The surface this binder covers is mostly loop. A stretch rich in leucine, phenylalanine and proline runs beside a patch of tyrosine, valine and histidine, with charged side chains scattered around them. It belongs to an AbiEi antitoxin C-terminal domain-containing protein from Acinetobacter, and the binder is a 64-residue minibinder.

Target sequence: MDESIKRLLDAEWKNLAAGSVFSIQDFSVPLSKKQLLSFLSPYLDQGEVSRVVPNIYYKVKFSKLFNPPRALPPGLFDVLDAITRLTGETFQHSGGYCANRLGLSTQVPLYHVLHTNGRSRRFKLAGVDVVLRHTRDQRLLQYAGQRVGLAISALYYFGPNIVNFKIIKAIKNELSPEDYAKLLSADLPK

Starting binder: DEQKDIDDLIQLINAMGGMLPALKDFLKKLKSKGIKTVPKSEIEKNPKIRDQYEFIMKFLEENQ

Every structure and binding change described here is a computer prediction, and none has been observed in the lab. Each mutant is built on the best design so far, called the parent, and compared with it.

Q: Binder Asn63, in the last helix, hydrogen-bonds through its backbone to target Arg70. What does Asn63→Gln do?

A: Predicted affinity is essentially unchanged, and the parent stays. Gln63 keeps the bond, as a backbone interaction allows, and reaches target Phe66, while binder Met19 loses contact with target His112.

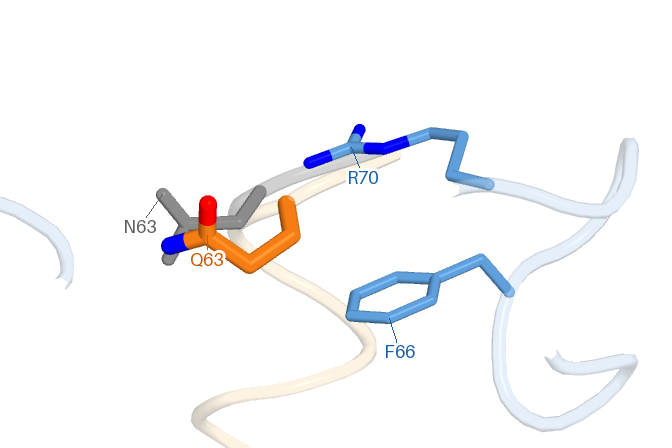
Asn63→Gln beside target Phe66 and Arg70, with the old side chain in gray, the new one in orange and target residues in blue. Only one of the repeated predictions is pictured each time, with dashes for its possible hydrogen bonds; some don't hold up in repeat predictions, and the text doesn't count them.

Q: Near the binder's N-terminus, Asp5 grazes target Leu65, while Phe55 in the last helix rests on target Val108. How does Asp5→Val + Phe55→Arg fare?

A: The mutant is predicted to bind worse and is dropped. Val5 still only grazes Leu65, Arg55 finds no lasting partner, and contacts shift along the last helix. Replacing an aromatic ring with a charge beside a valine is the likelier cause, though neither edit is tested alone.

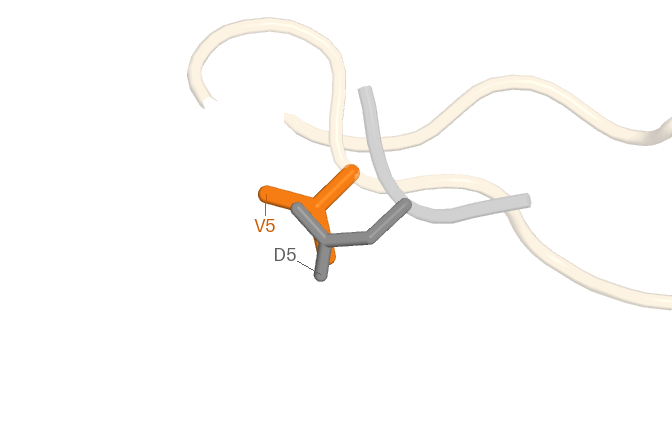
Asp5→Val, with no target residue close enough to be drawn.

Q: The binder's final residue, Gln64, brushes target Asn67 and Arg70. What comes of Gln64→Asn?

A: The prediction comes out level, so the parent is kept. The shorter amide lies against Asn67 and hydrogen-bonds to its backbone, but this contact at a chain end apparently adds little.

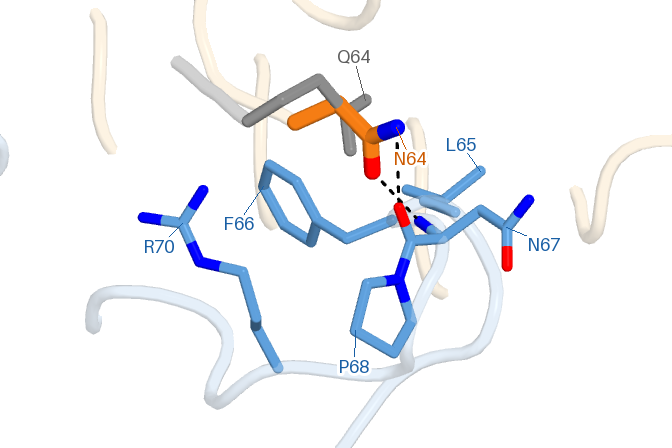
Gln64→Asn next to the target loop from Leu65 to Arg70.

Q: Binder Ala15, in the first helix, sits on target Pro73. Met19, in the following loop, lies against target Tyr97, Val108, Pro109 and His112, and Pro21, in the second helix, skims target Asn100 and Arg101. What about Ala15→Ile + Met19→Thr + Pro21→Met?

A: This is expected to reduce affinity sharply and is discarded. No reliable bound structure emerges. Isoleucine may crowd Pro73, threonine may be too short for its patch, or losing proline may disturb the fold, and these possibilities cannot be separated.

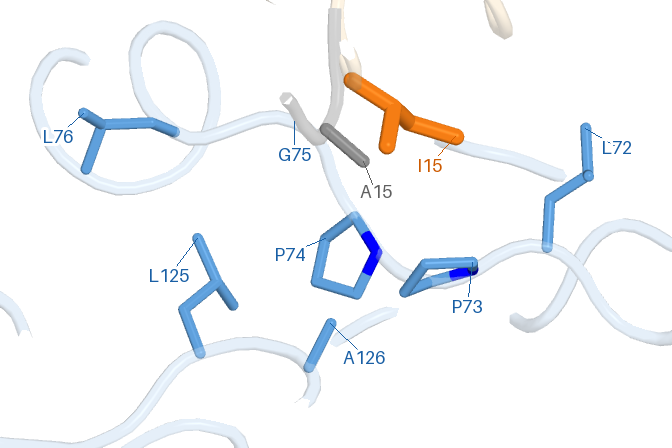
Ala15→Ile among target residues including Pro73, Leu76 and Ala126.

Q: Binder Asn14, in the first helix, makes a backbone-to-backbone hydrogen bond with target Leu76. What happens with Asn14→Thr?

A: It comes out behind in the prediction, so asparagine stays. The binder's placement becomes uncertain, leaving no contacts to interpret. A backbone bond depends on local shape, which a branched side chain near the end of a helix might distort.

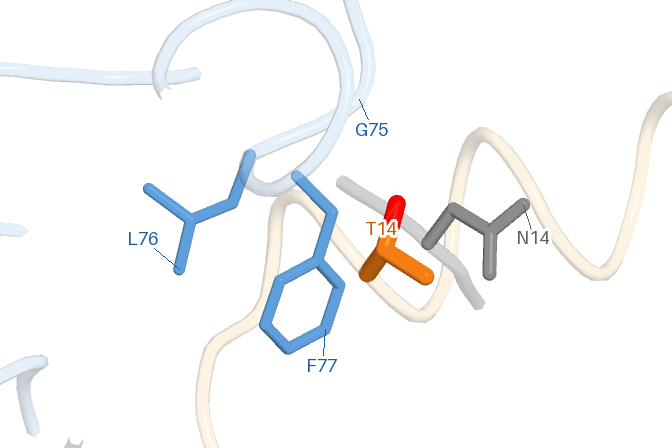
Asn14→Thr beside target Gly75, Leu76 and Phe77.

Q: Binder Glu2, at the N-terminus, has no persistent contact with the target. What is the effect of Glu2→Asp?

A: Predicted binding holds steady, and the parent stands. Asp2 keeps the same charge and is equally detached from the target.

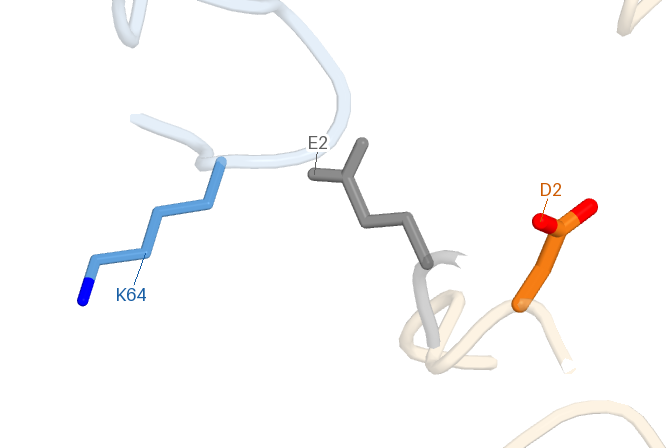
Glu2→Asp with target Lys64 nearby.

Q: In the binder's last helix, Lys58 makes no regular target contact and Phe59 lightly touches target Ala126. Where does Lys58→Gly + Phe59→His lead?

A: The pair is expected to enhance affinity and becomes the parent. Gly58 has no partner, and His59 just reaches Ala126 and target Val128. Binder Met57 now meets target Phe66, while Leu60 leaves target Leu65 and Asn63 loses its bond to target Arg70. The helix may have settled differently, but neither edit can be credited individually.

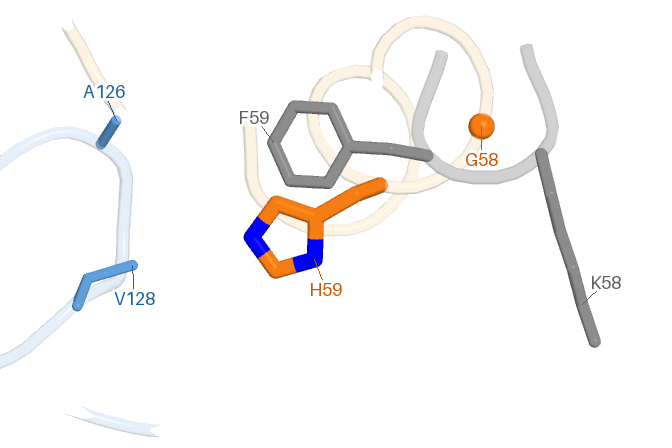
Phe59→His and Lys58→Gly, with target Ala126 and Val128.

Q: Binder Ala15 rests its methyl group on target Pro73. How does Ala15→Gly compare?

A: It is predicted to bind much worse and is not kept. Gly15 only skims Pro73 and its surroundings. Binder Gly17 loses its backbone bond to target Tyr97, and Met57 leaves target Phe66. Gains elsewhere, including a salt bridge from binder Asp25 to target Arg101, do not compensate. Glycine probably leaves a gap and loosens the helix.

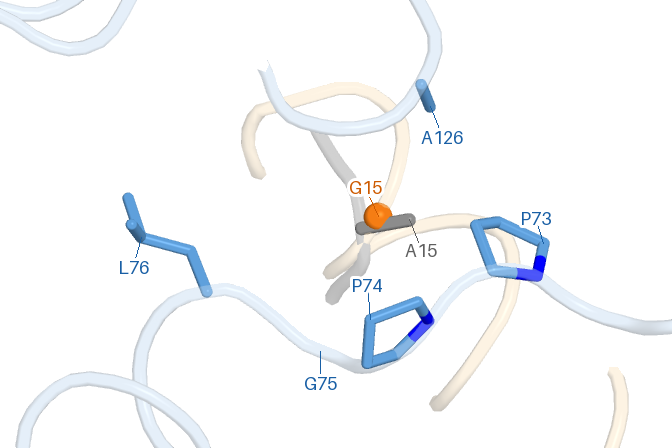
Ala15→Gly with target Pro73 through Leu76 and Ala126.

Q: In this parent, binder Gln64 makes glancing contact with target Arg70 and Ala71. What does Gln64→His bring?

A: The mutant falls far behind in the prediction, and glutamine remains. His64 gains a backbone hydrogen bond to Arg70, while binder Met57 slips off target Phe66. These contacts do not readily explain so large a drop.

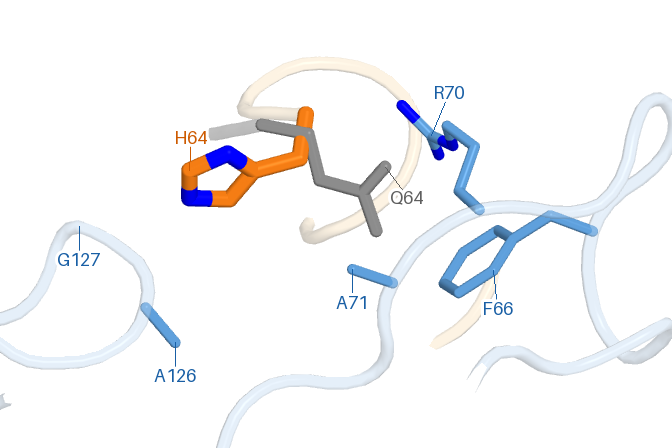
Gln64→His among target Phe66, Arg70, Ala71, Ala126 and Gly127.

Q: Binder Leu60, in the last helix, now sits at the edge of contact with target Pro73 and Ala126. What follows from Leu60→Met?

A: It is predicted to bind better and takes over as the parent. Met60 nestles against target Phe66 and Pro73, and its backbone hydrogen-bonds to target Arg70. The longer, unbranched chain probably reaches nonpolar surface that leucine misses.

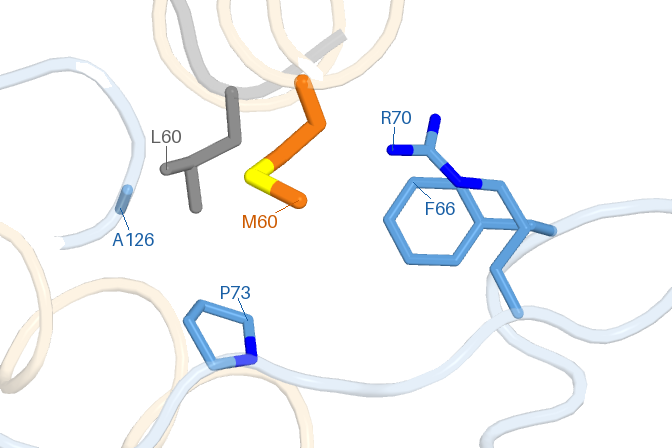
Leu60→Met with target Phe66, Arg70, Pro73 and Ala126.

Q: Binder Gln11, in the first helix, lies on target Leu72 and hydrogen-bonds to target Tyr58 and the backbone of Pro73. How does Gln11→Lys turn out?

A: The edit is expected to reduce affinity greatly and is set aside. Lys11 still touches Leu72, but the hydrogen bonds vanish. An amide can both donate and accept them, whereas lysine only donates, which likely makes it a poor match here.

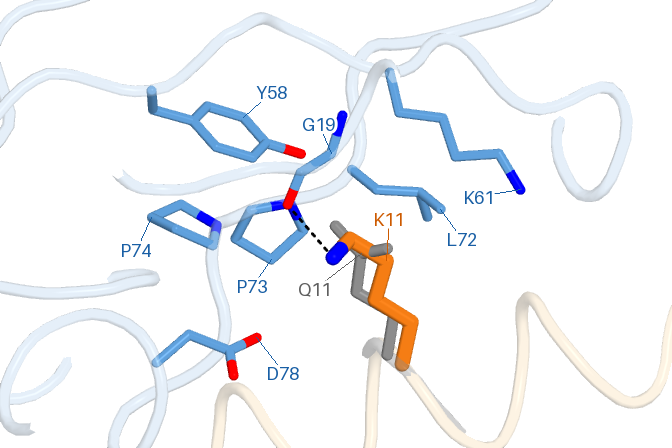
Gln11→Lys near target Tyr58, Lys61, Leu72 and Pro73.

Q: On either side of that glutamine, binder Leu9 touches target Leu65, and Leu12 fits against target Leu65, Phe66, Leu72 and Pro73. What of Leu9→Phe + Gln11→Asn + Leu12→Phe?

A: Predicted binding is much worse, and the parent carries on. The complex cannot be modelled with confidence. Asparagine may fall short of glutamine's partners and the rings may overfill the leucine sites, but no single edit can be blamed.

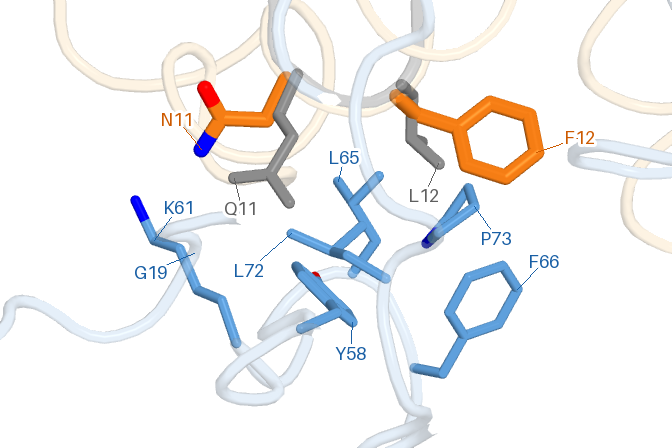
Gln11→Asn and Leu12→Phe facing target Tyr58, Leu65, Phe66, Leu72 and Pro73.

Q: Binder Ala15 contacts target Pro73, and Met19 currently covers target Val108, Pro109 and His112. What does Ala15→Ser + Met19→Phe do?

A: Mutant and parent are about even in the prediction, so neither edit is adopted. Ser15 stays on Pro73, and Phe19 extends to target Tyr97 and Asn100, while binder Leu12 loses target Leu65. Both residues seem to fit, although their effects could be cancelling.

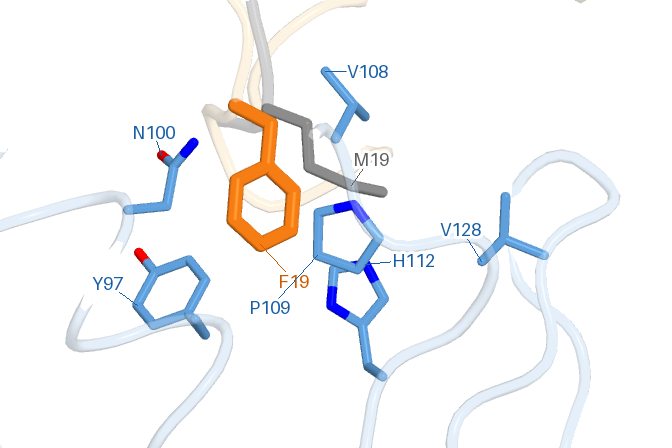
Met19→Phe amid target Tyr97, Asn100, Val108, Pro109 and His112.

Q: With binder Asn14 bonded to the backbone of target Leu76 and Met19 on that same patch, how does Asn14→Leu + Met19→Tyr perform?

A: It is predicted to bind worse and goes no further. Leu14 touches target Phe77, but the backbone bond is gone. Tyr19 gains target Asn100 and loses His112. Binder Leu12 also drifts from target Leu65 and Leu72, and binder Lys24 approaches the like-charged target Arg101. Given the threonine result, replacing Asn14 is a plausible cause, though tyrosine may contribute.

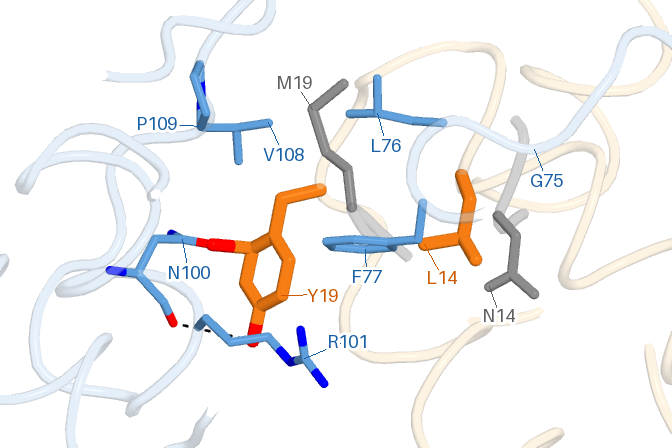
Met19→Tyr and Asn14→Leu, with target Leu76, Phe77, Asn100, Val108 and Pro109.

Q: Binder Lys4 leans on target Leu65, Ala15 sits on target Pro73, and Glu61, in the last helix, brushes target Phe66 and Arg70. What results from Lys4→Leu + Ala15→Ser + Glu61→Ile?

A: This mutant comes out ahead in the prediction and becomes the parent. Leu4 and Ser15 keep their predecessors' partners, and Ile61 only grazes Arg70. Leucine may suit Leu65 better than lysine does, but the contacts change too little to identify the source of the gain.

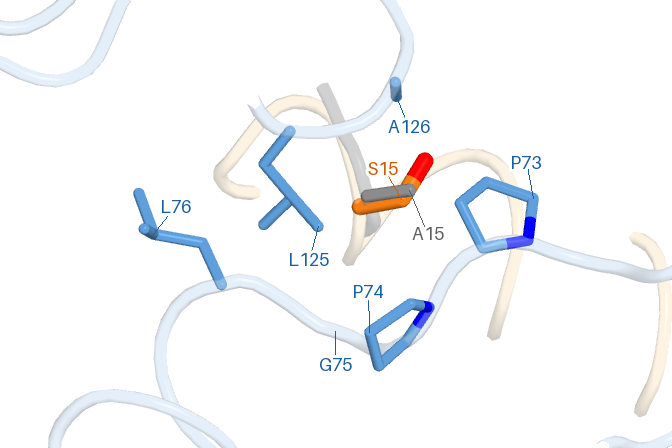
Ala15→Ser beside target Pro73 through Leu76, Leu125 and Ala126.

That mutant is the best design overall, carrying Lys4→Leu + Ala15→Ser + Lys58→Gly + Phe59→His + Leu60→Met + Glu61→Ile. It is predicted to bind far better than the starting design, with a confidently modelled interface.

Final binder: DEQLDIDDLIQLINSMGGMLPALKDFLKKLKSKGIKTVPKSEIEKNPKIRDQYEFIMGHMIENQ

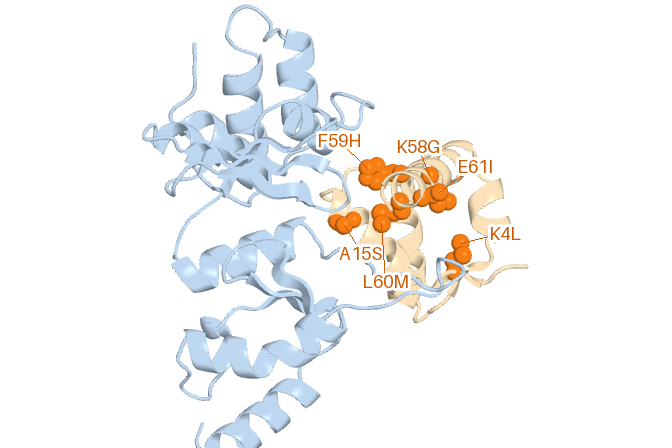
The final complex, with the target in pale blue, the binder in pale orange and side chains that differ from the start as orange spheres.

The predictions favor nonpolar cover for the target's Leu65, Phe66 and Pro73, supplied by binder leucines at 4, 9 and 12 and methionines at 57 and 60. Of these, only Met60 shows a benefit as a lone edit. The patch around target Val108 takes binder Phe55 and a sizeable hydrophobic residue at 19, either methionine or apparently phenylalanine. Position 15 suits a small side chain, alanine or serine, against Pro73.

The favored polar contacts are more specific. Binder Gln11 bonds to target Tyr58 and the Pro73 backbone, and Asn14 makes the backbone link to target Leu76. In the final model, binder Asp8 also pairs with target Lys61 and Ser63, Gly17 bonds to target Tyr97 and Arg101, and His59 to the backbone of target Ala126, though none of these is tested alone.

The predictions argue against lysine at binder position 11, threonine at 14, glycine at 15 and histidine at 64. More tentatively, since they appear only in combinations, they disfavor arginine at 55, leucine at 14, and added bulk at 9, 12 and 15.